The target is a DUF2203 family protein from a Dehalococcoidia bacterium.

Target sequence: MTSRQFTMDEAFSYLAWLEERFLIIDRTTNSLENVLLTMEGLKSKSRSNGYSAIDAKMKKAEEDEKRLRSDLEETIKAINDEQIIIRDIKLGLVDFPFLWGEREVFLCWKKGEHSIQFWHNTDEGFASRKRI

Starting minibinder sequence: NPEALRRRVSTEAAVEAVEPFSRLAVTARRLKVVPFTEEEKEEIRRSLHDMVEFYRDNGLNTDPPIALRDEILRLLQ

Modelled complex:
């Protein structure tokens, strides 16, 4: 149960890097949704006289899906390796473990927020966060 | 689940959560324009249940999958 405890300055220093990581996640997730939609469309068209062009498009889509999943994994791993807790990938919501005196809390940050302005207890979530 | 809120989200769980959400989001778009059989609707209900439980069991924020589930359940009526 030993985990990293961030100072306020440390947590703040990650915000620009997190913005870039969540931008990558958002782009990758959107691309994955588009690839899944393409694959569903190709399946509905692949009935009579299997065209090699359709087969090639399906193979490309499958390769893109695999690459996109790998890219997503790598990006999420980078955040987790810093021991920053991802709470919501789509909102870009993270918690930083923080020691307030002797009390363990989470500093709470969402993509788009310019600084760390919120916290909550370790048994609470985003909806219960309090302004610092 | 307070204990789930304290656990670190594994990289594997976070990545695994993206695909079912994305597939069901695509399904929600299709439900608005394409008819589905009762068997397909039942498979969708099972997938929604499994997605929400996966998020819950792995400490992920359940608000987004629950909102998607509720939207799809309305579309299935």
């Amino acid at each position: 149960m030993t985990s990293r405890q961030f100072t306020m300055d440390e947590a703040f220093s990650y915000l620009a890097w997190l913005e870039e990581r969540f931008l990558i996640i958002d782009r990758t997730t959107n691309s994955l949704e588009n690839v899944l939609l393409t694959m569903e469309g190709l399946k509905s068209k692949s009935r009579s006289n299997g065209y090699s062009a359709i087969d090639a498009k399906m193979k490309k889509a499958e390769e893109d899906e695999k690459r996109l999943r790998s890219d997503l994994e790598e990006t999420i791993k980078a955040i987790n390796d810093e021991q920053i807790i991802i709470r919501d990938i789509k909102l870009g919501l993270v918690d930083f473990p923080f020691l307030w005196g002797e009390r363990e809390v989470f500093l709470c940050w969402k993509k788009g927020e310019h600084s760390i302005q919120f916290w909550h207890n370790t048994d609470e979530g985003f909806a219960s966060r309090k302004r610092i | 689940n307070p204990e789930a809120l304290r656990r670190r989200v594994s990289t594997e769980a976070a990545v695994e959560a993206v695909e079912p959400f994305s597939r069901l989001a695509v399904t929600a778009r299709r439900l608005k324009v394409v008819p589905f059989t009762e068997e397909e609707k039942e498979e969708i209900r099972r997938s929604l249940h499994d997605m929400v439980e996966f998020y819950r069991d792995n400490g992920l924020n359940t608000d987004p999958p629950i909102a998607l589930r509720d939207e799809i359940l309305r579309l299935l009526q």

Every structure and every judgment of binding here comes from computation, not from experiment.

## Trial 1: V15R/R23K

Both mutations fall in the binder's second helix, where V15 rests against target E73 and R23 grazes target L36. The predicted verdict on V15R/R23K is a severely impaired binder, so the starting sequence remains the working design. The variant cannot be placed reliably on the target, leaving no new contacts to read. Arginine might seem a natural partner for glutamate, but position 15 may lack room for it; R23K could also contribute.

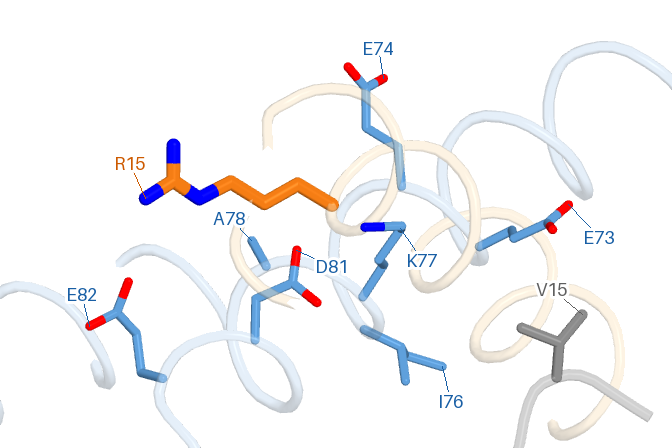
V15R laid onto the earlier design's pose near target E73, I76 and K77, with the old side chain gray, the new one orange and target residues blue. Here and below, any dashes link polar atoms that lie close in one sampled model; the text counts only contacts that most of the models share.

## Trial 2: S22A/A25R

Further along that helix, binder S22 lies against target E33, which A25 only brushes. Honestly, the S22A/A25R mutant looks like an improvement in the prediction, and both mutations are carried forward.

R25 now packs against target E33 and forms a salt bridge with it, while A22 sits lightly by target L32, E33 and L36. Elsewhere, binder V18 meets target T29 and binder R30 pairs with target E40, though binder R8 loses its hydrogen bond to the backbone of target Q83. Better charge pairing along this acidic helix is a plausible reason, but alanine also suits a helical position near leucines, and the two effects cannot be separated.

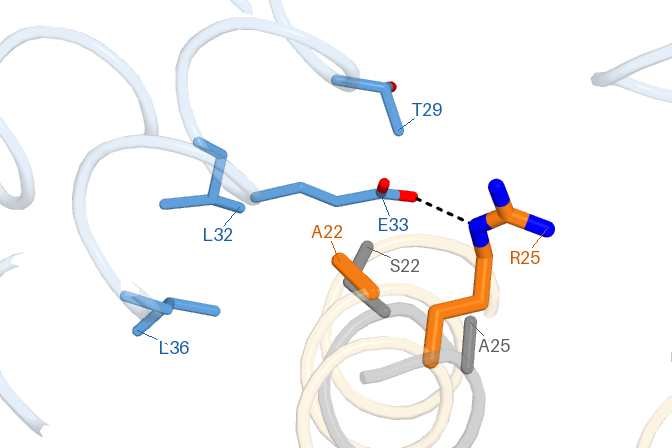
S22A/A25R beside target T29, L32, E33 and L36.

## Trial 3: E19P

Binder E19, in the second helix, packs against target R69 and makes a salt bridge to it, but also sits near the like charge of target E65. Introduced into the working design, E19P produces a large loss in predicted binding and is dropped. No dependable pose emerges. Proline removes the charge and cannot donate a backbone hydrogen bond, so it probably distorts a helix that carries much of the interface.

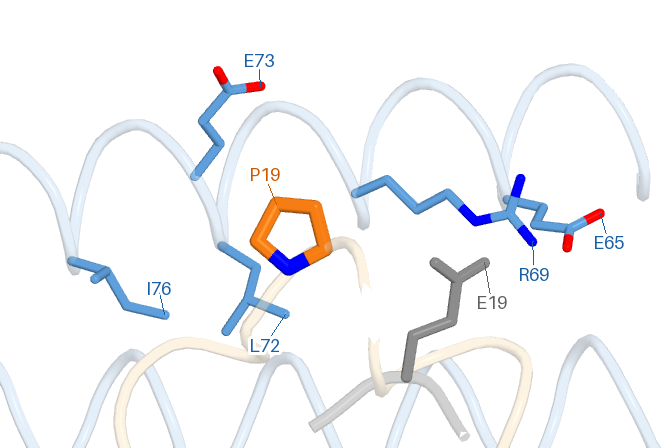
E19P laid onto the earlier design's pose near target E65, R69 and L72.

## Trial 4: T11L/V15H

Early in the second helix, binder T11 hydrogen-bonds to target N80 and nestles against E73, I76 and K77; binder V15 touches target L72 and E73. Our model estimates that T11L/V15H sharply diminishes binding, and neither mutation is kept. The variant's placement is uncertain. Leucine cannot supply threonine's hydrogen bond, and histidine is larger and more polar than valine, so either could upset a close fit.

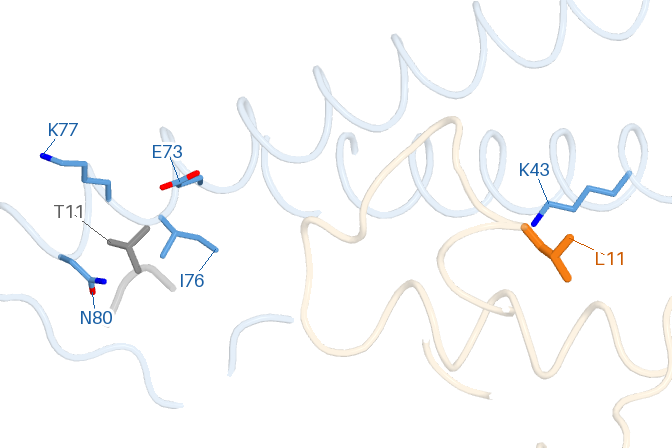
T11L laid onto the earlier design's pose near target E73, I76, K77 and N80.

## Trial 5: P64T

P64, in the binder's fourth helix, makes only glancing contact with target D88. In the P64T variant, the modelled association with the target is much stronger than in the working design, and the mutation is adopted.

T64 hydrogen-bonds to target D88 and packs against K90, while nearby binder N61 gains contact with target L93. As a lone mutation, P64T earns the credit, probably because its hydroxyl gives the carboxylate a donor that proline lacks. The gain comes despite binder R25 approaching the like charge of target K90, and binder T11 and V18 losing contact with target E73 and T29, respectively.

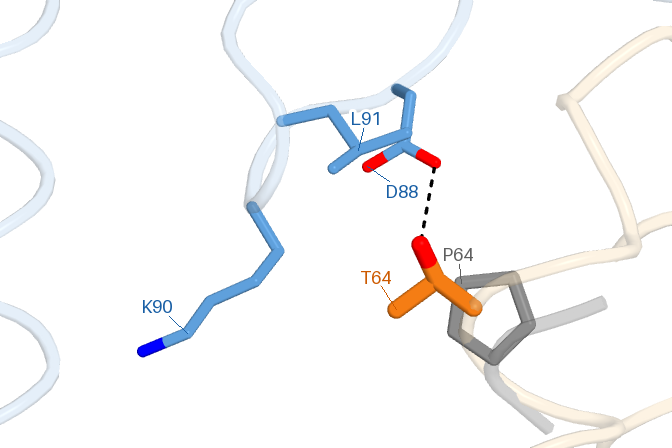
P64T beside target D88, K90 and L91.

## Trial 6: P2A

At the start of the binder's first helix, P2 leans on D123 in a target loop. The change to P2A leaves the predicted hold neither tighter nor looser, and proline stays. A2 has no persistent contact with the target, which suggests that this peripheral touch contributes little.

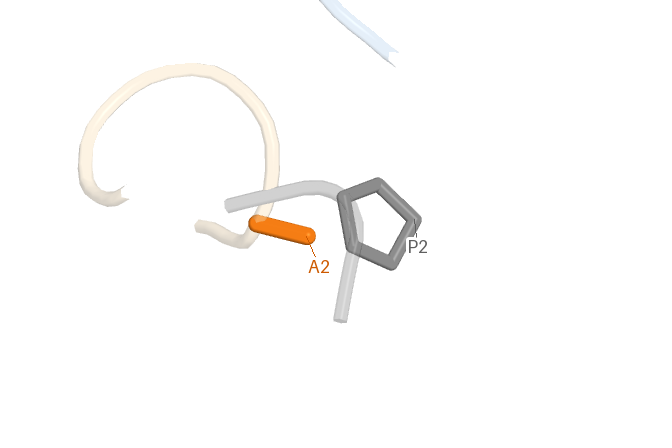
P2A with the old binder laid onto the new pose and no target residue close enough to draw.

## Trial 7: P2Y/R7D

This pair replaces binder P2, against target D123, and binder R7, a loop residue skimming target I85 and R87. For P2Y/R7D, the computed verdict is an impaired binder, and the pair is discarded. Y2 finds no stable partner, and D7 keeps only a faint contact with target I85. Since alanine is tolerated at position 2, suspicion falls on tyrosine's bulk or the charge reversal, but the contacts do not explain the loss.

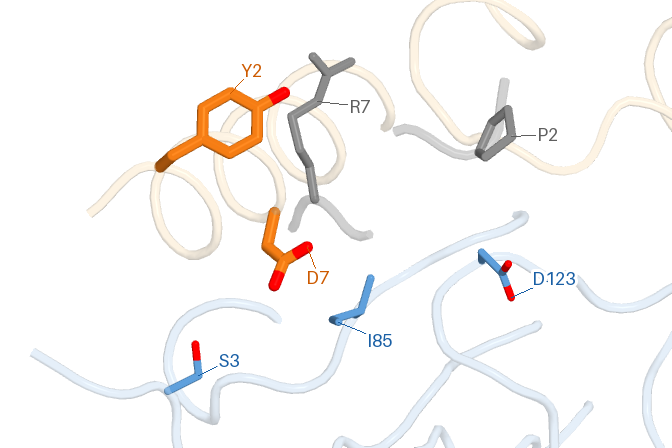
P2Y/R7D with target S3, I85 and D123.

## Trial 8: T11Q/T64K

Binder T11 hydrogen-bonds to target N80 and touches I76 and K77, while binder T64 hydrogen-bonds to target D88 and touches K90. Frankly, the T11Q/T64K mutant looks like a long step backward in the model, so both threonines stay. No trustworthy complex results. Glutamine can hydrogen-bond and lysine could pair with aspartate, but both may be too long for sites that suit threonine, and target K90 might repel the lysine. Neither can be blamed alone.

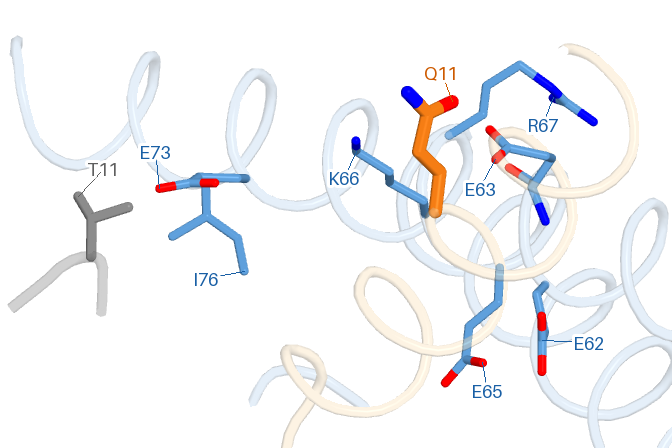
T11Q laid onto the earlier design's pose, with target residues including E65, E73 and I76.

## Trial 9: N61D

Binder N61, in a loop, makes a backbone-to-backbone hydrogen bond with target R87, hydrogen-bonds to target D88, and packs against D88 and L93. Placed in the working design, N61D produces no net change in expected binding and is not retained.

D61 keeps the backbone bond and rests on target R87 and L93, but trades the hydrogen bond to D88 for a like-charge encounter. Binder V15 and V18 gain contact with target L72 and T29, respectively, while binder R23 nears the positive target K43. The preserved backbone bond and extra packing may cushion the poorer electrostatics.

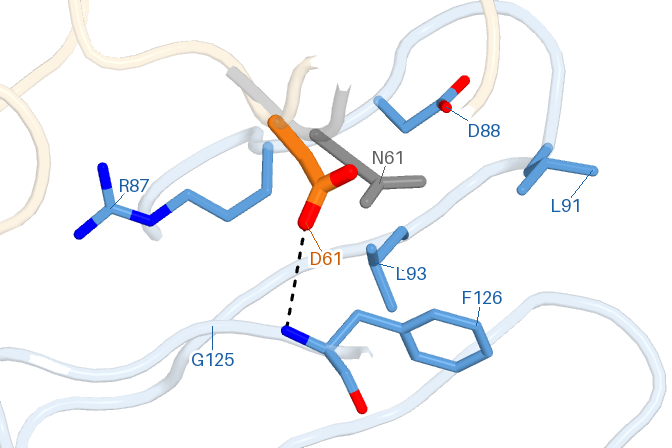
N61D beside target R87, D88, L93 and F126.

## Trial 10: R8I

Binder R8, in the loop before the second helix, lies against target Q83. By our model's estimate, R8I leaves binding about the same, so arginine remains. I8 packs against target T2 and I85 instead, and binder L5 picks up target D123. One modest set of contacts seems to substitute for another.

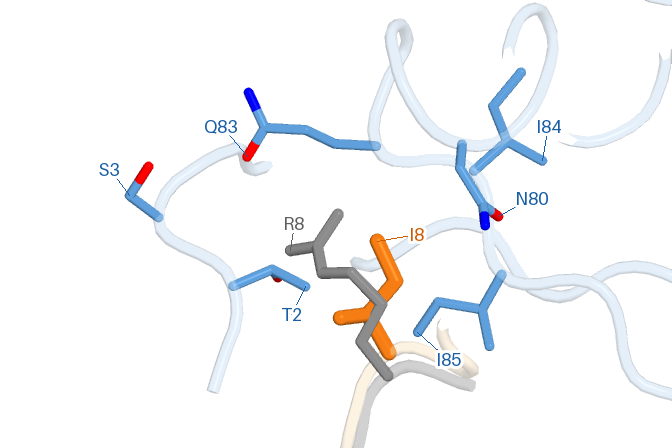
R8I near target T2, Q83 and I85.

## Trial 11: A22R

Back in the second helix, binder A22 lightly touches target L32, E33 and L36. In the A22R variant, predicted binding is weaker than in the working design, which keeps alanine.

Yet R22 hydrogen-bonds to target T29 and N30, packs against T29 and E33, and forms a salt bridge with E33. Binder R8 also gains target I85, and binder V18 gains target T29. These contacts do not account for the decline. Perhaps confining a long, charged side chain and stripping away its water costs more than it returns, particularly where binder R25 already pairs with the same glutamate.

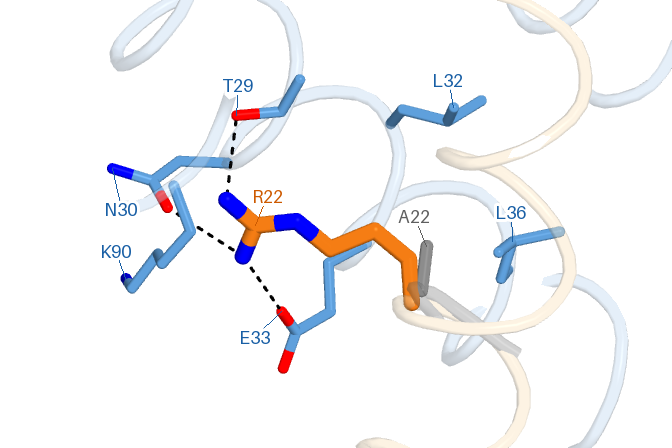
A22R beside target T29, N30, L32 and E33.

## Trial 12: P2A/N61D

Two earlier mutations now come together, replacing binder P2, against target D123, and binder N61, which engages target R87, D88 and L93. With P2A/N61D, the computed grip is neither firmer nor looser, and the working design stands.

A2 again lacks a steady contact. D61 keeps the backbone bond to target R87 and packs against it, but loses the contacts with D88 and L93. Binder V18 meets target T29, and binder R29 forms a salt bridge with target E33, possibly compensating.

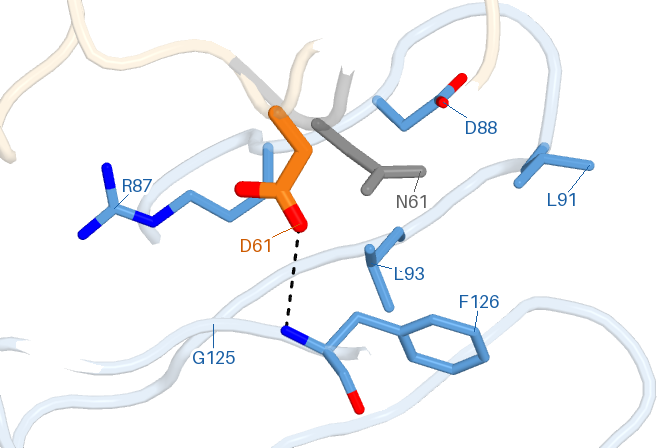
N61D in the double mutant, near target R87, D88 and L93.

## Trial 13: R8W

Binder R8, resting on target Q83, now becomes a large aromatic residue. The predicted verdict for R8W is an equivalent binder, and it is not taken forward. W8 spreads across target M1, N80 and I85, and binder V9 also reaches target I85. With arginine, isoleucine and tryptophan faring alike, this loop position appears permissive.

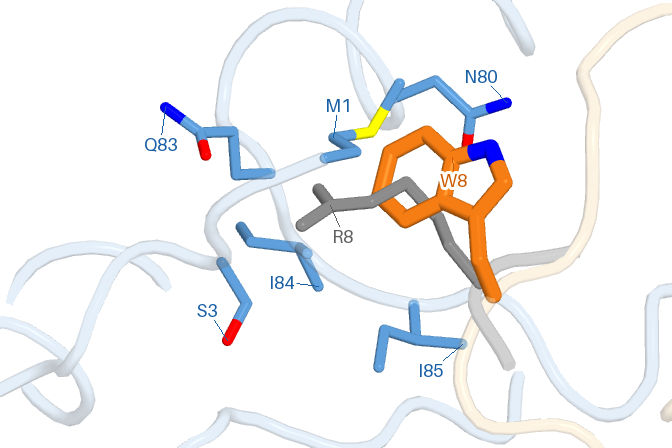
R8W near target M1, N80, Q83 and I85.

## Trial 14: R7L/R23H

Binder R7 only brushes target I85 and R87, whereas binder R23 now lies on target L36 and forms a salt bridge with target E65. Honestly, R7L/R23H looks like a major setback in the prediction, and both arginines stay. The model finds no convincing way to seat the variant. Histidine is shorter and mostly neutral, so it would probably forfeit the salt bridge, although R7L may share the responsibility.

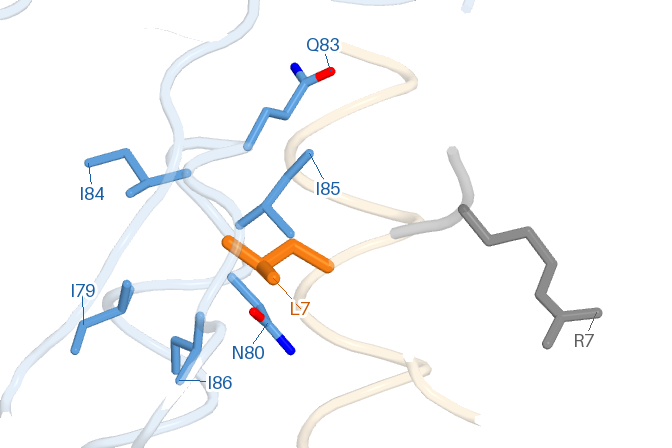
R7L laid onto the earlier design's pose near target N80, Q83 and I85.

## Trial 15: E19F/H49D

Binder E19 still packs and pairs with target R69 while sitting near the negative target E65; H49, in the binder's third helix, has no lasting target contact. Introduced into the working design, E19F/H49D produces a gain in predicted binding, and both mutations are kept.

F19 packs against target L32, E65 and R69. Binder V15 gains target R69 and L72, and binder A22 settles against target L32. The ring plausibly relieves charge repulsion while covering the leucine and the aliphatic parts of the charged side chains, outweighing the lost salt bridge. Unlike proline, it also preserves the helical backbone's hydrogen-bond donor. D49 makes no steady contact, so F19 is the likelier contributor, but no variant isolates it.

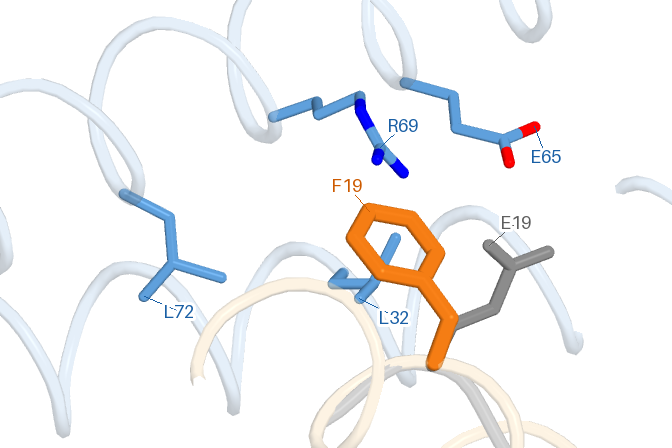
E19F beside target L32, E65, R69 and L72.

## Trial 16: V9F/R23T

Binder V9, just before the second helix, hydrogen-bonds through its backbone to target N80, and binder R23 rests on target L36. Our model estimates that V9F/R23T greatly diminishes binding, and the pair is rejected.

F9 loses the backbone bond and merely grazes target N80 and I85, while T23 scarcely reaches target L36. Binder T11 and A22 also lose their packing on target I76 and L32, respectively. The bulky ring may displace the loop, and threonine may be too short to replace arginine; either could loosen the helix between them.

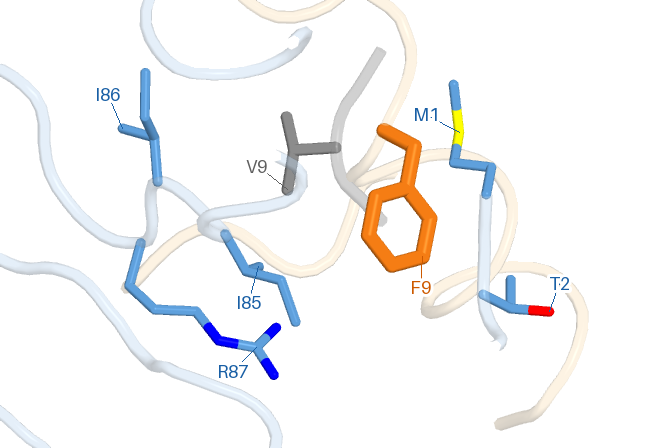
V9F near target M1, T2, I85 and R87.

## What the target wants

The best design is the one from trial 15, carrying E19F/S22A/A25R/H49D/P64T. It is predicted to bind far better than the start, with a confidently modelled interface.

Final sequence: NPEALRRRVSTEAAVEAVFPFARLRVTARRLKVVPFTEEEKEEIRRSLDDMVEFYRDNGLNTDTPIALRDEILRLLQ

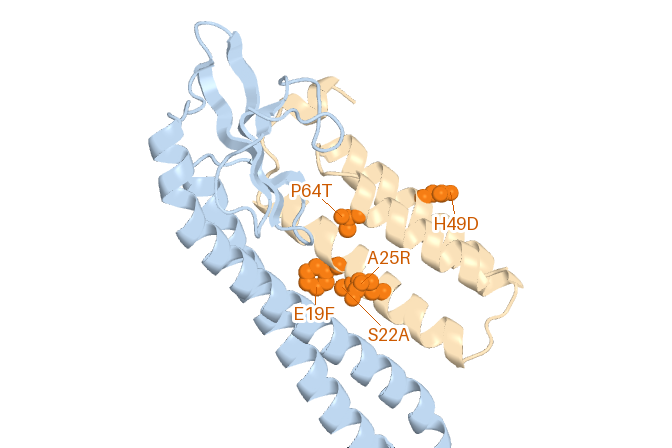
The final complex, with the target pale blue, the binder pale orange and side chains that differ from the start as orange spheres.

The predictions favor a binder whose second helix presents a largely nonpolar face, with compact T11, A14, V15 and V18 along target L72 and I76, and T11 hydrogen-bonding to target N80. They favor an aromatic residue at binder position 19 and a small one at 22, both against target L32. Charged residues flank this face in the final model: binder E16 pairs with target R69, binder R25 and R30 pair with target E33 and E40, and the long binder R23 reaches target L36. Several of these preferences rest on paired mutations or on modelled contacts alone.

At the target's strand, the clearest preference is a short hydrogen-bond donor, threonine, at binder position 64 facing target D88. The backbones of binder L5, G59 and N61 hold target R87, and that of binder V9 holds target N80, so their geometry seems worth preserving. Binder position 8 tolerates varied side chains, position 2 accepts alanine, and position 61 accepts aspartate.

The predictions disfavor proline at binder position 19 and arginine at 22, despite the extra contacts that arginine makes. With less certainty about the individual culprit, they also argue against enlarging binder residues 9, 11 or 15, putting lysine at 64, or replacing the arginines at 7 and 23.